Antibody substitutions against stationary phase growth adaptation protein

The target is stationary phase growth adaptation protein: MLDEVMQWKAFEAEDGTIFDLSFLDAKKVTYTHSFAGKPDVSYDFWVTYSCHCFTKDYPHQSEAEQQALAYVSPKETRPFCQQRYILARQHLCQIVENLASAEYTITDAGYGSYITAKVLTDDGETVWYHVPFRVYRERKKYRLHVLSAYPAPERRGGGKIGFFKIAYNLRMGKPLPSNPHK

The starting binder is an antibody Fv: VH: QVQLQQSGPRLVRPSQTLSLTCAISGDSIDDVIPYWSWIRQSPSRGLEWLGRTAGISGGINDYAVSVKSRITVNPDTSRNQFTLQLNSVTPEDTALYYCAKENFRLDSGGFYIAYWGQGTLVTVSS VL: QSALTQPASVSGSPGQSITISCTGTSSKLRRLDSLSWYQQHPDKAPKVLLYEVSKRPSGVSSRFSGSKSGNTASLTISGLQAEDQADYHCSSSAGVDSWVFGGGTKLTVL

Predicted structure:
């Protein structure tokens, strides 16, 4: 099931270094759809982040390295990843809080998931920071769960979906929009 | 080729603010991977890292605990440069100041200092 | 006192190999996985030689190599040359808000 944690404990490395994770604590985010000559429509989501946003299994890690980096969450234990941590600290919350912005194109990621990406460039190399997420209703609350956040050399494809179409369909109890890309 | 060119006053009086500028050529300050930092060197303390900026507007800055209450590092994307401000200086802040580019390693999440400016000797004296 | 300890000086003759050590003196720096080495000639800015213990940036001579064992990292310079006479600094980062530098080692080529 989803790893919906309200507060993330800091990661303490074996050498005593502390990596604060509270920037990924659950929070309410309001997305406002504005119309000319009409009242604004607001969508409140309770946003949660998976530990996959700051952990990563690498095949080259020894058992000793994995144990040294082990981060225990309610659903799983995974090695802490400083690369993912630094990228999330710099970019992740800003992306998620602005998902409705024209800056971020959202595409269908299949299986009820959506994804957006932000371009990162250094020394002429281009890398895409991907943010897959799901939305759902739980009782009277609207939820947005960030499944992961990771860099990759190319942007993942998929059919475009408007954020407010997602939010509207969730509110109205309609099937979530899909746009399979062939 | 990346080059870091420093400028700023070489003499600052105690209790005033030390301000230095680092102009970047051959690279862009607002790339989201590299970090831009200030380091100083003195006979009594050797090399000392002071702080960094991610280079983008609204980006996160990190500062060494020893100077955190007095330091600001600011990017200026329109001029492709970044600045150091160190408030309330004393003679103990006399040092050779360097700006630098830190390379963040996407494979490992580690850092190293890839390029250094030429250095600016700043004397704090009345 | 620095959390990274280096010898104050080392010396060697042209053609020899020498090793400069860098030892973590606190529990926060014992891993040294992020350790880097910098060369600094008189009146010049430092220049990176190695990062992540043993990795060499493009343009750095293969005469410079690095290793670690326990809480000590080592820079080895093989085939010493006169231009290797300089100060050598080790450095390691801890978290996001600190870099620590060793005190530096003056290498004299005799």
């Amino acid at each position: 099931m989803l790893d919906e944690v309200m507060q993330w404990k800091a990661f303490e490395a074996e050498d005593g270094t502390i990596f604060d994770l509270s920037f990924l604590d659950a929070k309410k985010v309001t997305y406002t759809h504005s119309f000319a000559g009409k009242p604004d429509v607001s969508y409140d989501f309770w946003v949660t982040y998976s530990c996959h946003c700051f952990t990563k299994d690498y095949p080259h890690q020894s058992e000793a390295e994995q144990q040294a980096l082990a981060y225990v969450s309610p659903k799983e234990t995974r090695p802490f990843c400083q690369q993912r941590y630094i990228l999330a600290r710099q970019h992740l919350c800003q992306i998620v809080e602005n998902l409705a912005s024209a800056e971020y194109t959202i595409t269908d990621a299949g299986y009820g998931s959506y994804i957006t990406a932000k371009v990162l460039t250094d020394d002429g190399e281009t890398v895409w920071y991907h943010v897959p997420f799901r939305v759902y209703r739980e009782r009277k609350k609207y939820r947005l769960h960030v499944l992961s956040a990771y860099p990759a050399p190319e942007r993942r494809g998929g059919g475009k979906i408007g954020f407010f179409k997602i939010a509207y369909n969730l509110r109205m109890g309609k099937p979530l929009p899909s746009n399979p890309h062939k | 080729q990346v080059q870091l060119q420093q400028s700023g006053p070489r003499l600052v009086r105690p209790s005033q603010t030390l301000s230095l500028t680092c102009a970047i050529s051959g690279d862009s300050i607002d790339d989201v991977i590299p970090y831009w930092s200030w380091i100083r060197q003195s006979p009594s303390r050797g090399l000392e890292w002071l702080g960094r900026t991610a280079g983008i507007s609204g980006g996160i800055n990190d500062y060494a605990v020893s100077v955190k209450s007095r330091i600001t590092v600011n990017p200026d994307t329109s001029r492709n440069q970044f600045t150091l401000q160190l408030n309330s200086v004393t003679p103990e802040d006399t040092a050779l100041y360097y700006c630098a580019k830190e390379n963040f390693r996407l494979d490992s999440g580690g850092f190293y200092i890839a390029y250094w400016g030429q250095g600016t000797l700043v004397t704090v004296s009345s | 006192q620095s959390a990274l300890t280096q010898p104050a000086s080392v010396s060697g003759s042209p053609g020899q190999s020498i090793t400069i050590s860098c030892t973590g003196t606190s529990s926060k720096l014992r891993r040294l996985d992020s350790l880097s080495w910098y060369q600094q000639h008189p009146d010049k800015a430092p220049k990176v030689l190695l990062y992540e213990v043993s990795k060499r940036p493009s343009g750095v001579s293969s005469r410079f190599s690095g290793s670690k064992s326990g809480n000590t990292a080592s820079l080895t310079i093989s085939g010493l040359q006169a231009e290797d006479q300089a100060d050598y600094h080790c450095s390691s980062s801890a978290g996001v808000d600190s870099w620590v530098f060793g005190g530096g080692t003056k290498l004299t080529v005799l």

Every structure and binding change described here is a computer's prediction rather than an observation. Numbering is sequential along each chain. Binder residues are labelled VH or VL, and all others belong to the target.

The site combines a helical region, from Q82 to H91, with a strand carrying L120 and T121 that leads into the acidic pair D122 and D123. At the start, CDR-H1 lies against the strand, while CDR-H3 meets Q82, Q83, I86 and V127. Salt bridges join VH D62 to R89 and VH K101 to the acidic pair. Each mutant is built on the running best and compared with it.

Q: What does VH G110Y, in CDR-H3, do to the starting design?

A: Predicted affinity hardly moves, and the substitution is not kept. The glycine has no stable contact, whereas the tyrosine rests against Q82. Neither this nor new hydrogen bonds from CDR-H1 to R89 and H91 yields a net gain.

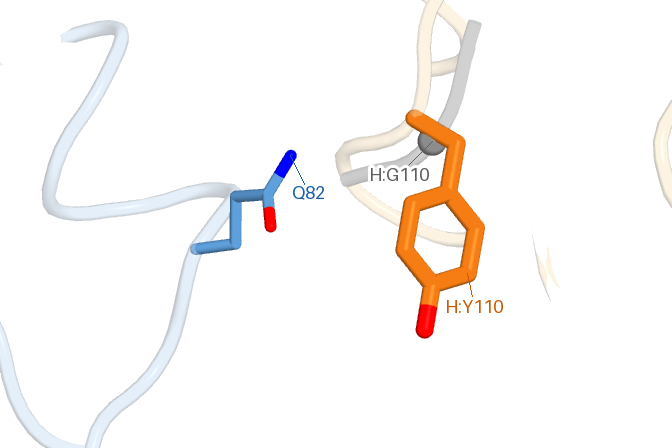
VH G110Y beside Q82, with the old side chain gray, the new one orange and target residues blue. Each close-up shows one of several predicted models, with close polar atoms joined by dashes; the description keeps to bonds found in a majority of the models.

Q: How does VH L106G, in the same loop, fare?

A: It ranks far worse. The leucine lies against V127 and hydrogen bonds to Q83 through its backbone, but the mutant cannot be placed reliably on the target. Glycine probably both removes a hydrophobic anchor and loosens the loop.

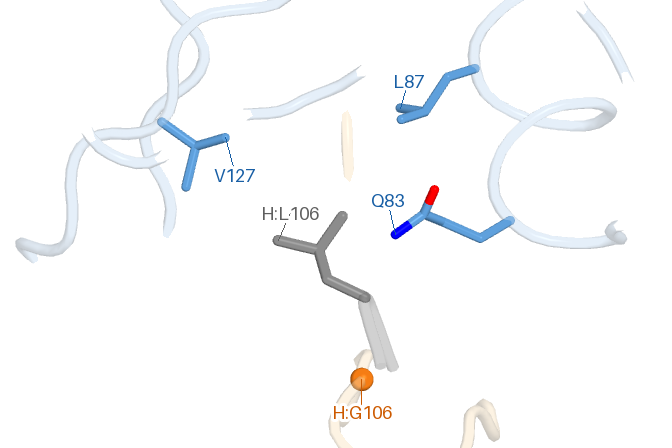
VH L106G laid onto the earlier design's pose, with Q83, L87 and V127.

Q: What about VL L29P, in CDR-L1?

A: It is predicted to improve binding and becomes the running best. The leucine only grazes D15 and the proline has no lasting contact, so contacts do not explain the gain. Proline may steady the loop by restricting its backbone.

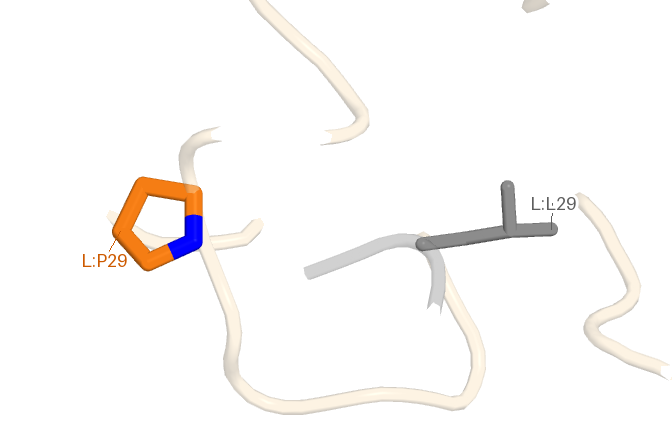
VL L29P, with the earlier binder laid onto the mutant's pose and no target residue near enough to draw.

Q: What happens when VH D30S, in CDR-H1, is paired with VH G110Y?

A: The pair comes out ahead in the prediction, and both are carried forward. Neither residue at VH 30 holds a contact, while tyrosine turns a glancing touch on Q82 into packing. Removing a negative charge from a loop facing an acidic patch may help. The tyrosine alone makes no difference in the starting design, but the serine is never tested alone, so the credit stays unassigned.

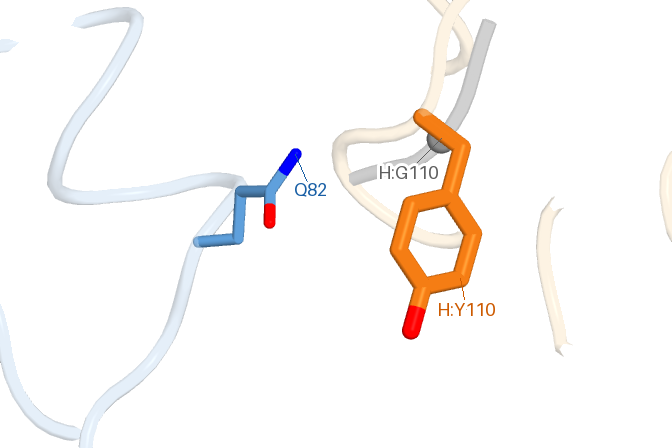
VH G110Y next to Q82.

Q: Where does VH F104M, in CDR-H3, together with VL V96S, in CDR-L3, rank?

A: It comes out far behind in the prediction. Methionine keeps the phenylalanine's contacts with I86 and L87 but loses Q83. The valine sits against I86 and R89, whereas serine merely brushes F19 and R89. Both substitutions thin the packing on the helical region, and either could be responsible.

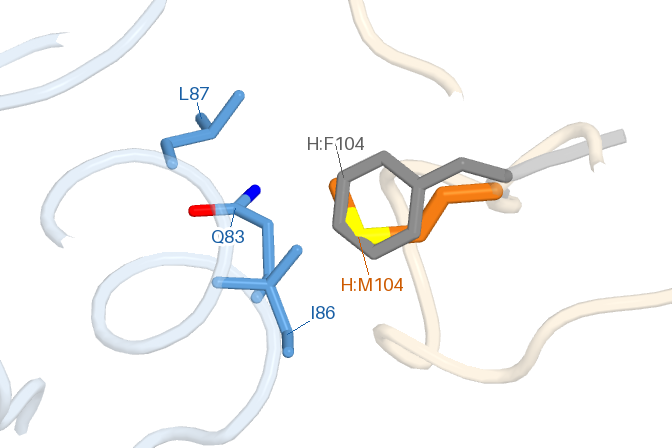
VH F104M with Q83, I86 and L87.

Q: What follows from VH V32T, in CDR-H1?

A: Predicted affinity rises sharply, giving a new running best. Valine already touches H91 and L120 and pairs its backbone with that of T121. Threonine, similar in shape, keeps all this, adds a hydrogen bond from its hydroxyl to the T121 backbone, and gains one between its own backbone and H91. These bonds seem to outweigh the lost salt bridge between VH K101 and D123.

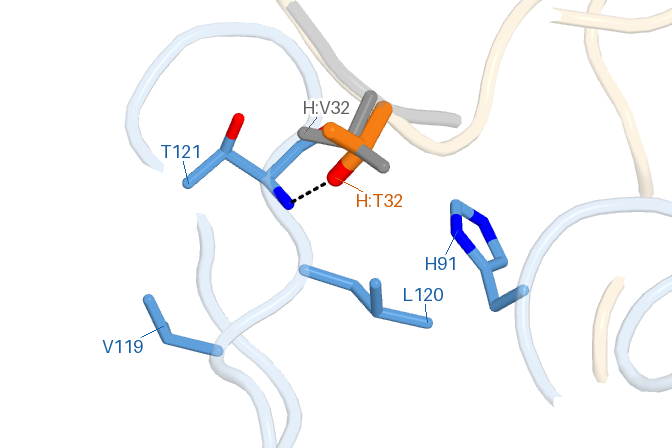
VH V32T among H91, V119, L120 and T121.

Q: And VH D31I, one position earlier?

A: This mutant is predicted to bind far worse. The aspartate, despite the like charge of nearby D122, hydrogen bonds to T121 and the D123 backbone. Isoleucine makes only a backbone bond with T121, the binder shifts, and VH T32 loses both its bonds to T121. A polar side chain here probably keeps the loop aligned with the strand.

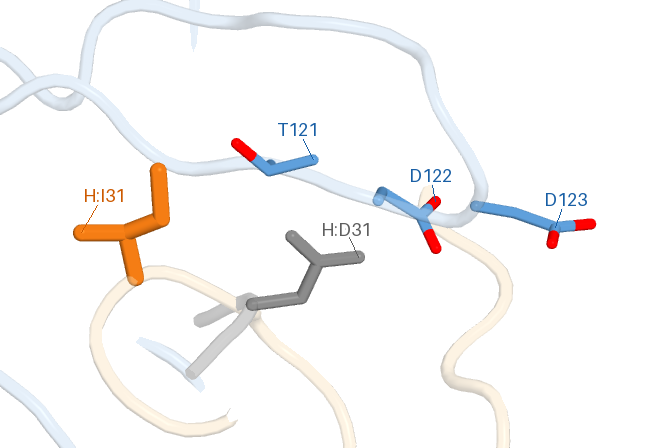
VH D31I with T121, D122 and D123.

Q: How do VH T32V and VH I33F behave together in CDR-H1?

A: They rank far worse. Valine retains only the L120 contact. Phenylalanine reaches V127 but gives up the isoleucine's packing and backbone pairing with T121, and VH D31 also lets go of T121. Undoing the threonine gain could explain much of the drop, so the ring's own effect is uncertain.

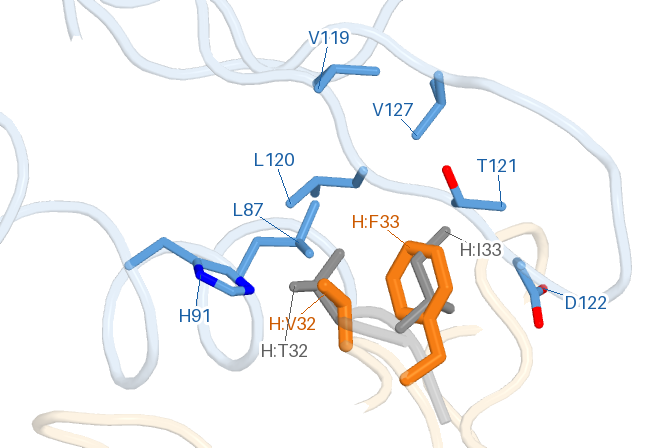
VH T32V and VH I33F with L87, H91, V119 to D122, and V127.

Q: What is the effect of VH I60V, in CDR-H2?

A: The prediction is about level, so isoleucine stays. Valine preserves both the packing against R89 and the backbone hydrogen bond to Q90, suggesting that a slightly smaller hydrophobic group suffices. VH T32 loses its bond to H91 without evident cost.

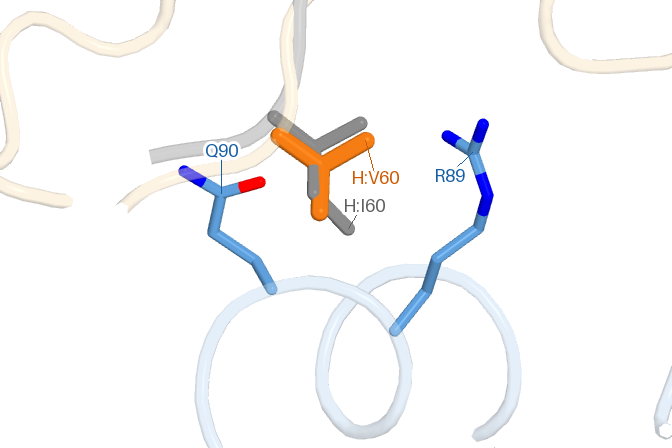
VH I60V beside R89 and Q90.

Q: What comes of VH D31N combined with VL A94I, in CDR-L3?

A: Predicted affinity is essentially unchanged, and neither is adopted. Asparagine keeps the hydrogen bond to T121 and the packing against T121 and D122. It sheds both the repulsion from D122 and the bond to the D123 backbone, effects that may cancel. VL 94 only skims T17 with either side chain.

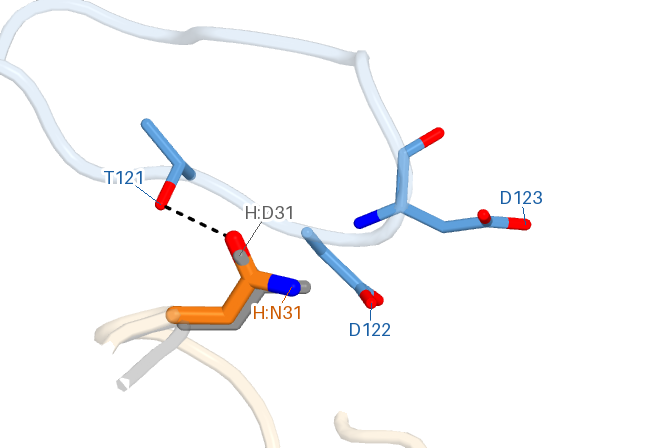
VH D31N with T121, D122 and D123.

Q: How does the design respond to VH F104Y with VL V96Y?

A: Predicted affinity falls steeply. VH Y104 keeps the ring's contacts and adds a hydrogen bond to the Q83 backbone, while VL Y96 reaches F19 and Y85 as well as R89. The contacts do not account for the loss, though crowding or the cost of burying a hydroxyl at either position might.

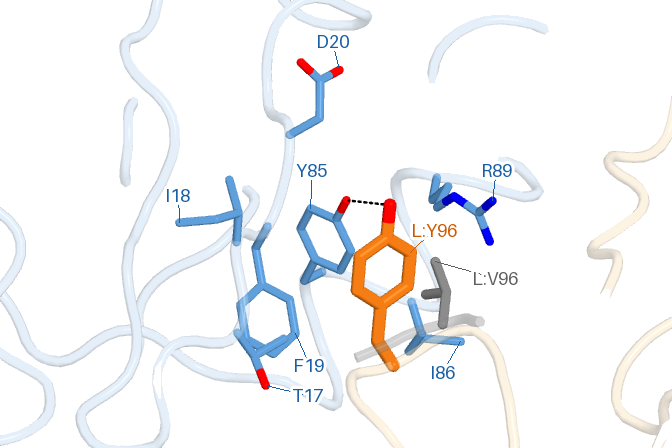
VL V96Y among target residues including F19, Y85, I86 and R89.

Q: What does VH G109L do in CDR-H3?

A: It is predicted to impair binding severely. The glycine backbone hydrogen bonds to Q82, which leucine scarcely reaches, and both VH F104 and VH L106 lose L87. The loop may need a backbone shape that glycine adopts most easily.

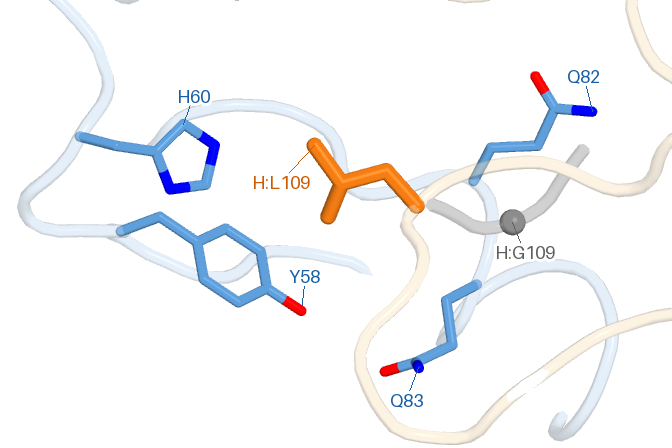
VH G109L with Y58, H60, Q82 and Q83.

Q: How does VH L106F compare?

A: It ranks about the same, and leucine remains. Phenylalanine keeps the backbone bond to Q83 and the contacts with L87 and V127, adding packing against Q83 and P151. Taken with the glycine mutant, this suggests that hydrophobic bulk matters here and that leucine supplies enough.

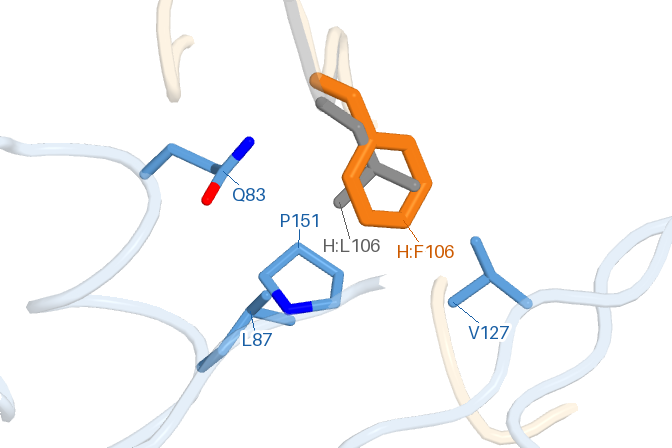
VH L106F with Q83, L87, V127 and P151.

Q: What about VH D27L, in CDR-H1, alongside VH G109Y?

A: The mutant comes out behind in the prediction. Leucine replaces repulsion from the acidic pair with packing against T121 and D122. Tyrosine trades the Q82 bond for bonds to F80 and Q83 and lies among K56, Y58, Q61, L69 and C81. The binder shifts, however, and VH D31 loses its side-chain bond to T121. That rearrangement may cost more than the new contacts repay, though neither substitution can be singled out.

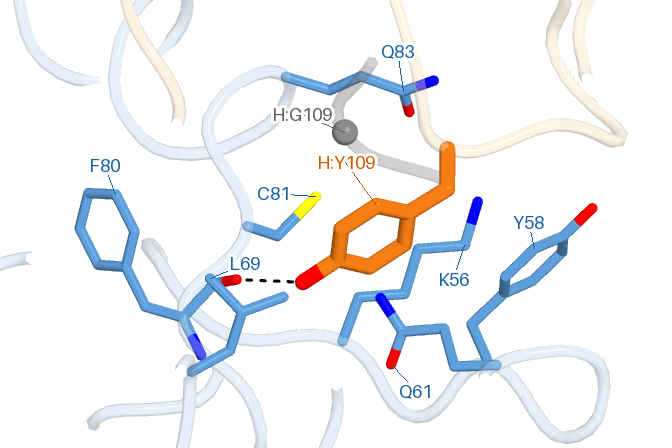
VH G109Y with K56, Y58, Q61, L69, F80, C81 and Q83, the earlier binder laid onto the mutant's pose.

Q: Where does VH G109T land?

A: It ranks far worse. Threonine touches Y58 instead of bonding to Q82, while VH F104 loses I86, VH L106 loses L87 and VL V96 loses R89. New hydrogen bonds elsewhere in CDR-H3 apparently cannot make up for the disturbed packing.

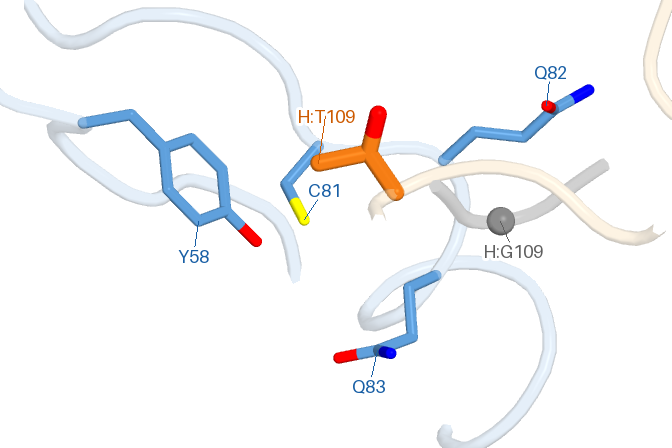
VH G109T with Y58, C81, Q82 and Q83.

Q: What happens with VH I60S?

A: It is predicted to bind worse. Serine has only faint contact with R89 and Q90, losing the packing and backbone bond that isoleucine and valine share. A branched hydrophobic group probably fits better against the arginine's carbon chain.

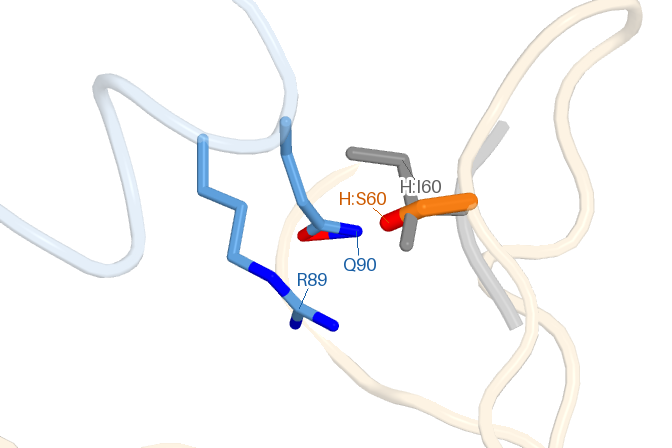
VH I60S beside R89 and Q90.

The best design overall carries VH D30S, VH V32T, VH G110Y and VL L29P. It ranks far better than the start, and its interface is predicted with confidence.

Its sequence is: VH: QVQLQQSGPRLVRPSQTLSLTCAISGDSISDTIPYWSWIRQSPSRGLEWLGRTAGISGGINDYAVSVKSRITVNPDTSRNQFTLQLNSVTPEDTALYYCAKENFRLDSGYFYIAYWGQGTLVTVSS VL: QSALTQPASVSGSPGQSITISCTGTSSKPRRLDSLSWYQQHPDKAPKVLLYEVSKRPSGVSSRFSGSKSGNTASLTISGLQAEDQADYHCSSSAGVDSWVFGGGTKLTVL

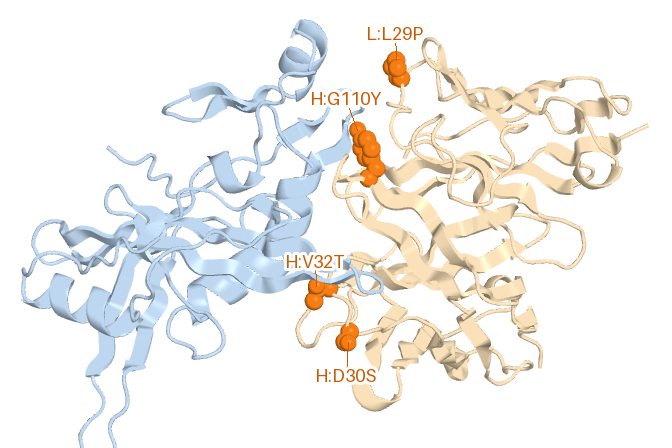
The whole final complex, with the target pale blue, the binder pale orange and the side chains that differ from the start as orange spheres.

Along the target's strand, the predictions favor hydrogen bonding from CDR-H1: threonine at VH 32, aspartate or perhaps asparagine at VH 31, and the backbone of VH I33 paired with T121. Along the helical region, they favor phenylalanine at VH 104 together with valine at VL 96, leucine or phenylalanine at VH 106, isoleucine or valine at VH 60, and glycine at VH 109. Salt bridges from VH D62 to R89 and VH K101 to D122 complete the modelled interface, though neither is tested by substitution.

The predictions argue against isoleucine at VH 31, stripping the hydrophobic side chain from VH 60 or VH 106, and giving VH 109 a side chain. Larger residues often add contacts on this target without raising predicted affinity.